The target is a YozE family protein from Lysinibacillus: MTFKKWIQQFINEDSPRGDLAVDVRDDAPFPNSKIYREIYDYLSRVGASELYMQSFYRAWKTYKGEIK

The starting nanobody, numbered sequentially along its chain, was: EVQLLESGGGLVQAGDSLRLSCAASGRSLFGRPFGWFRQAPGKEREFVAAIKGLLGSTYYADSVKGRFTISRDNAKNTVYLQMNSLKPEDTAIYYCAAQLRGDTDDVYTAENYDYWGQGTQVTVSS

All structures and outcomes here are computed, so each verdict comes from a prediction and not from an assay.

The first trial combined L54->I, L55->N, D103->T and T104->Y, and the nanobody was predicted to bind less readily than the starting baseline. Its CDR2 leucines had rested against a patch including the target's P29, F30, V46 and Y52, while its T104 hydrogen-bonded to target D26. Polar asparagine may have suited that patch poorly, but no reliable pose emerged to show it.

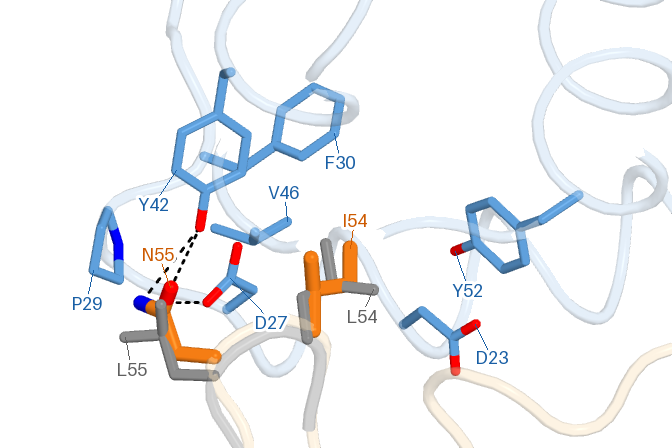
L54->I and L55->N near target D23, D27, P29 and V46, with old side chains in gray, new ones in orange and target residues in blue. Only one of the repeated predictions is pictured each time, with dashes for its possible hydrogen bonds; the text goes by what most predictions agree on, which may be fewer bonds.

In the second trial, L29->I, F34->Y, L54->I and T104->Y weakened the modelled interface, and its geometry became uncertain. Binder L29 and F34 had contributed little contact, so suspicion fell on the two mutations shared with the first trial, though neither was isolated.

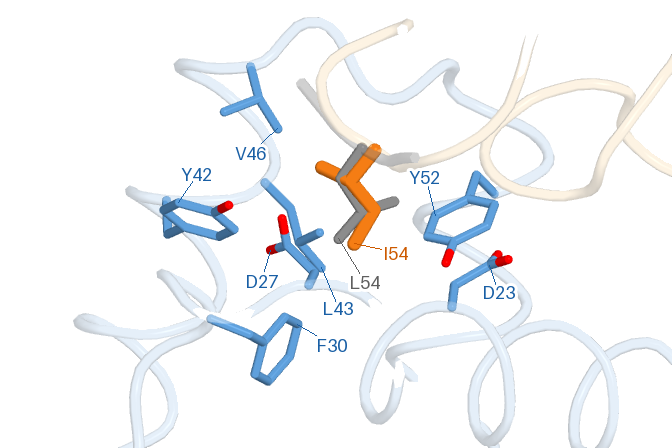
L54->I beside target D23, F30, V46 and Y52.

Next came R27->K, F30->W, L100->V and R101->K, which the model suggested would greatly hinder recognition. Binder R27 had formed salt bridges with target D14 and D19, and R101 with D19. Lysine keeps the charge but lacks arginine's broad hydrogen-bonding tip, and tryptophan may have crowded the site of the binder's F30. No trustworthy pose remained to separate these explanations.

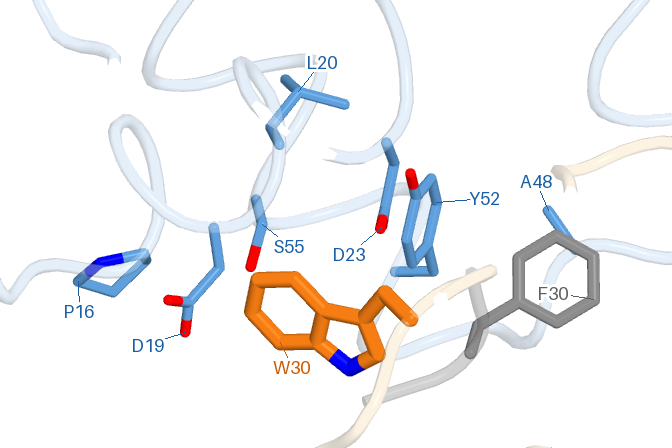
F30->W among target D19, D23, A48 and Y52.

Introducing L55->Y, R101->P, G102->T and T104->D strongly disfavored predicted binding, leaving the nanobody's placement unresolved. In CDR3, proline removed the arginine that had reached target D19 and the backbone of E13 and S15. Aspartate put a negative charge where threonine had bonded to target D26, plausibly causing repulsion.

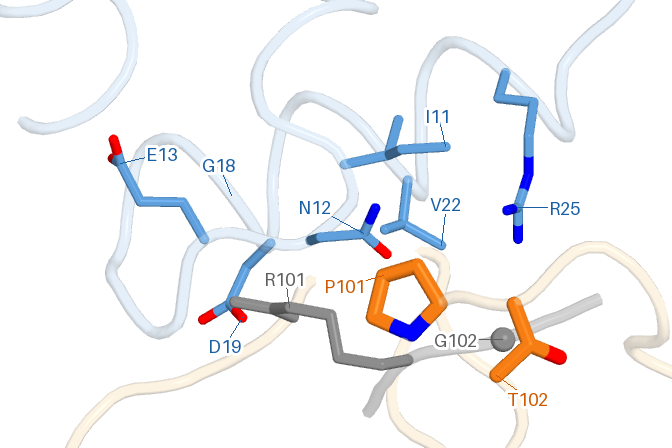
R101->P and G102->T laid onto the earlier pose, near target E13, D19 and R25.

Following L29->Q, F30->Y, G31->L and G102->F, the target was expected to be bound far worse than by the baseline. Both binder glycines had made backbone hydrogen bonds, G31 to target D23 and G102 to target R25. Such close approaches may leave little room for bulky side chains, although the model offered no dependable arrangement.

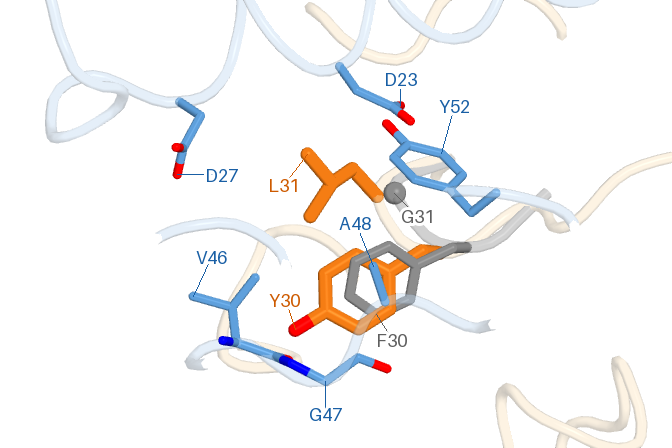
F30->Y and G31->L laid onto the earlier pose, near target D23, V46 and Y52.

After L55->R, Q99->R and G102->A, predicted binding improved, and this design became the baseline. Binder R55 still lay against target P29 and traded its V46 contact for a salt bridge with D27. Previously idle position 99 now paired with target D14 and D19, while the small A102 kept the backbone bond to target R25. Added positive charge probably suited this acidic surface, even though binder R101 lost its links to target E13 and the D19 charge, and binder T104 let go of D26.

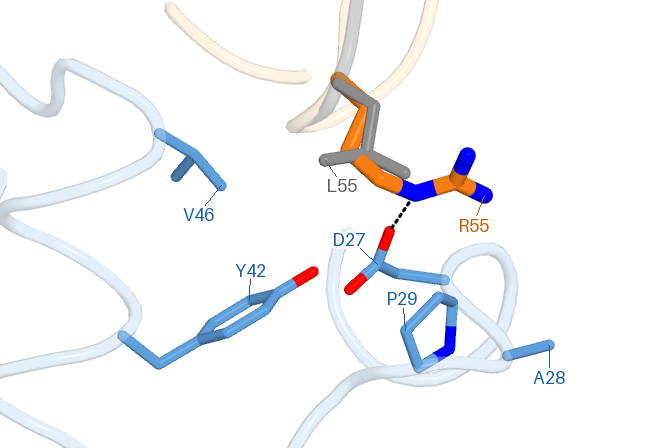
L55->R beside target D27, P29 and V46.

With R27->N, L29->H, G31->L and R32->Y in CDR1, the nanobody was predicted to bind much less readily and had no convincing pose. The set removed R27's salt bridges to target D14 and D19 and R32's to target D23. Neutral side chains could not replace that charge pairing, a likely part of the cost.

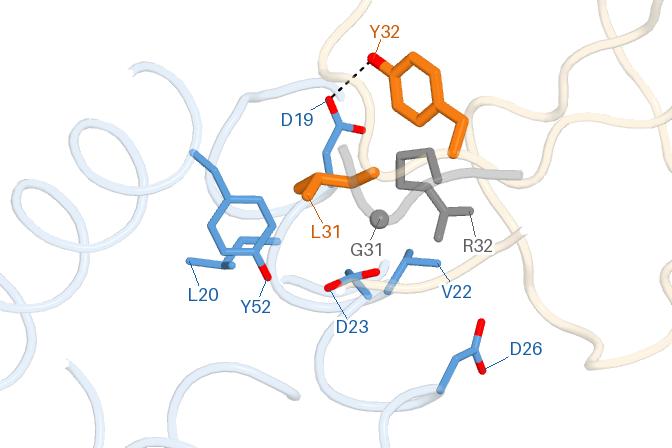
R32->Y and G31->L near target D19, V22, D23 and D26.

The combination of S28->G, F30->I and T104->I sharply weakened the modelled interface. Binder S28 had touched target L51 and Y52, and the binder's F30 ring had nestled against V46, G47, A48 and Y52. Shrinking both probably stripped away packing, though the new complex was too uncertain to inspect.

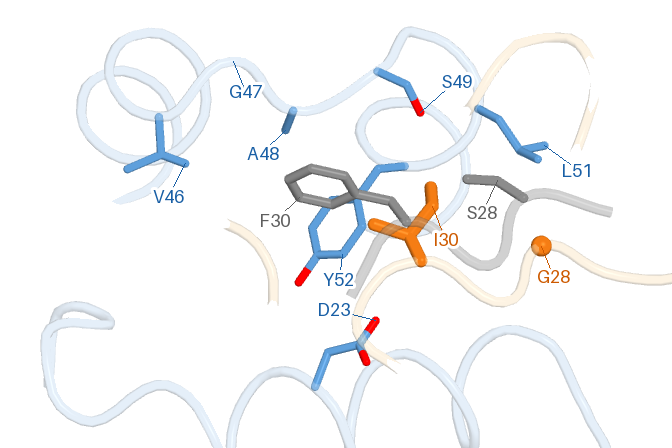
F30->I and S28->G near target V46, A48, L51 and Y52.

For S28->T, L54->I, R55->N and R99->N, the model suggested poorer recognition. Neither asparagine held a steady contact, so the salt bridges from these positions to target D27, D14 and D19 disappeared. Binder I54 swapped target F30 and Y52 for V46, and T28 kept only target Y52. The lost charges were a plausible cause, but the altered packing may also have mattered.

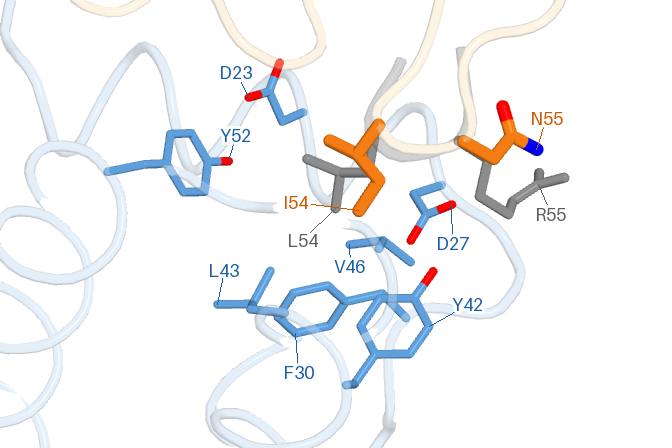
L54->I and R55->N near target D23, D27, F30 and V46.

On its own, S28->T favored predicted binding and was carried into the baseline. Threonine adds a methyl group, which may have fitted more snugly against target Y52, but with the L51 contact gone, the contacts did not explain the gain. The result did suggest that the previous trial's loss came from its other mutations.

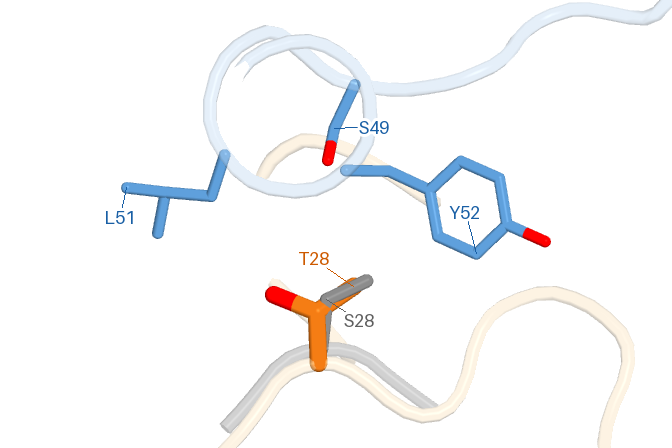
S28->T beside target S49, L51 and Y52.

Following R27->D, G31->T, R55->F and Y115->M, the target was expected to be bound far worse than by the baseline, in no well-defined orientation. Aspartate reversed the binder's charge next to target D14 and D19, and phenylalanine gave up the salt bridge to target D27. Both probably hurt, whereas binder Y115 had only grazed the target.

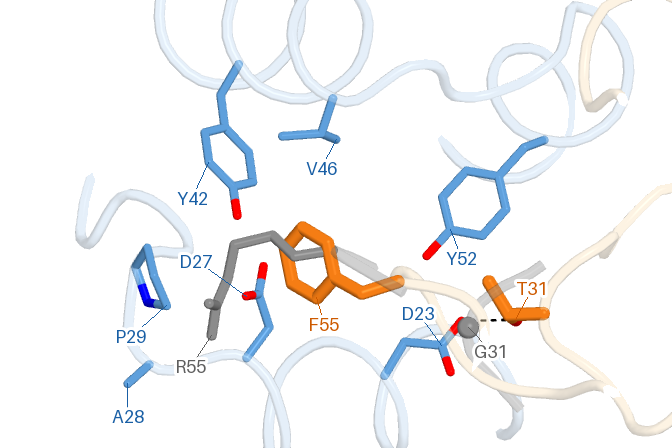
R55->F and G31->T near target D23, D27 and P29.

After F34->R, S57->N, D103->T and T104->Y, computed binding improved, and all four joined the baseline. Binder positions 103 and 104 had lacked steady contacts. Now T103 made a backbone hydrogen bond with target R25, and Y104 lay against that arginine, a good partner for an aromatic ring. Binder A102 also reached target I11, and T28 regained L51. R34 and N57 made no lasting contact, though an indirect contribution remained possible. The two CDR3 mutations had also been in the first trial, so their value apparently depended on their company.

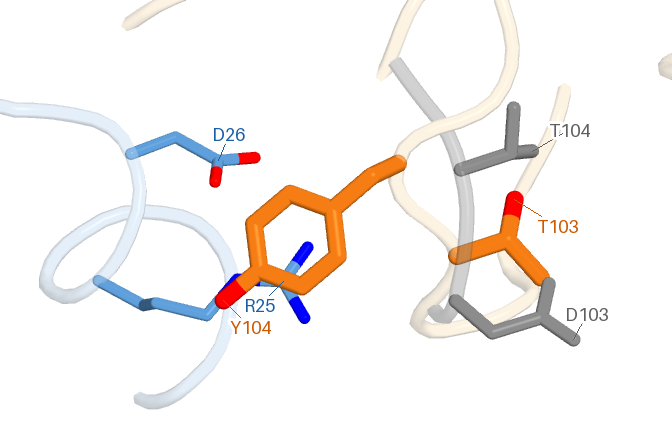
T104->Y and D103->T beside target R25 and D26.

Carrying R27->E, F30->L and L100->D, the nanobody was predicted to bind much less readily, and the model could not settle on a complex. Both new acids replaced residues near target D19, inviting repulsion. Leucine also lacked the flat ring that had covered target V46, G47, A48 and Y52.

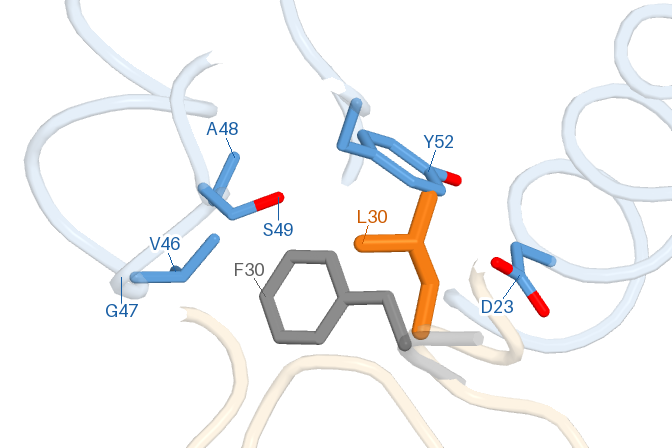
F30->L laid onto the earlier pose, near target V46, G47, A48 and Y52.

Together, R27->G, F30->W and A102->S greatly weakened the modelled interface and left the docking in doubt. Glycine erased the salt bridges to target D14 and D19, tryptophan again enlarged the binder's F30 ring, and serine put a polar group near target I11. Any of these could have contributed.

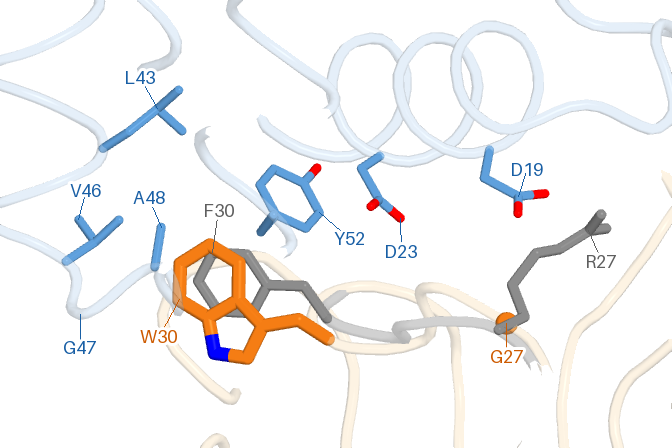
F30->W and R27->G near target D19, V46 and Y52.

With R27->Y, T28->G, L54->P and R55->L, the model suggested much poorer recognition and gave no credible pose. The binder gave up arginines paired with target D14, D19 and D27, along with the threonine side chain beside L51 and Y52. Proline may also have bent CDR2 away from target D23, D27 and F30.

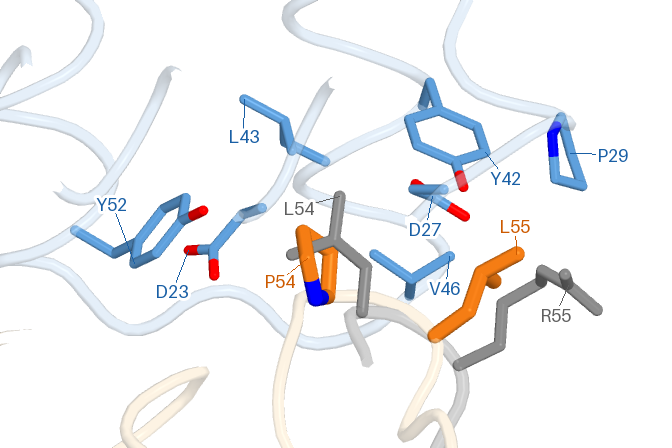
L54->P and R55->L near target D23, D27, P29 and V46.

Placing R27->N, G31->H and R32->K in CDR1 strongly disfavored predicted binding, with no clear binding geometry. Both binder arginines had formed salt bridges with target D19, and G31 and R32 had made backbone bonds with target D23. Lysine preserved one charge, but that evidently could not offset the set's other changes.

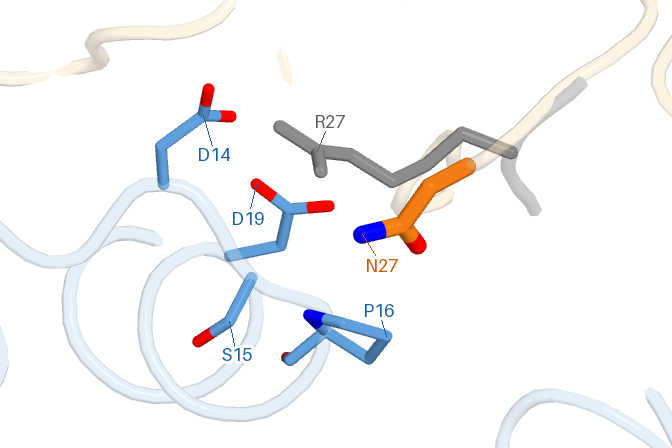
R27->N laid onto the earlier pose, near target D14, S15, P16 and D19.

The best design overall came from the twelfth trial and carried S28->T, F34->R, L55->R, S57->N, Q99->R, G102->A, D103->T and T104->Y. It was predicted to bind far better than the start, with a confidently modelled interface.

Its sequence was: EVQLLESGGGLVQAGDSLRLSCAASGRTLFGRPRGWFRQAPGKEREFVAAIKGLRGNTYYADSVKGRFTISRDNAKNTVYLQMNSLKPEDTAIYYCAARLRATYDDVYTAENYDYWGQGTQVTVSS

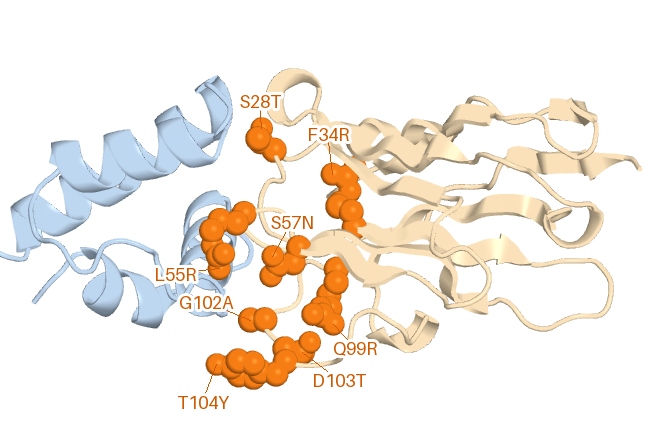
The whole final complex, with the target in pale blue, the binder in pale orange and side chains that differ from the start as orange spheres.

For this target, the predictions favor arginines facing its acidic residues: binder R27 at target D14 and D19, R32 at D19, and R55 at D27. Binder R99 and R101 were not among the final contacts, so their role is less certain. For packing, the predictions favor the binder's F30 against target V46, G47, A48 and Y52, its T28 against L51 and Y52, and its L54 against D23, D27 and F30. Binder framework residue N74 adds a hydrogen bond to the backbone of target G47.

They also favor small residues where the backbone comes close, with binder G31 at target D23 and A102 at R25, followed by T103 and an aromatic Y104 against that same arginine. They argue against acids near target D14 and D19, bulk at binder positions 31 and 102, and replacing the binder's R27, F30, R32 or L54, even with similar residues. Only S28->T was tested alone, so the other preferences are inferences from grouped mutations.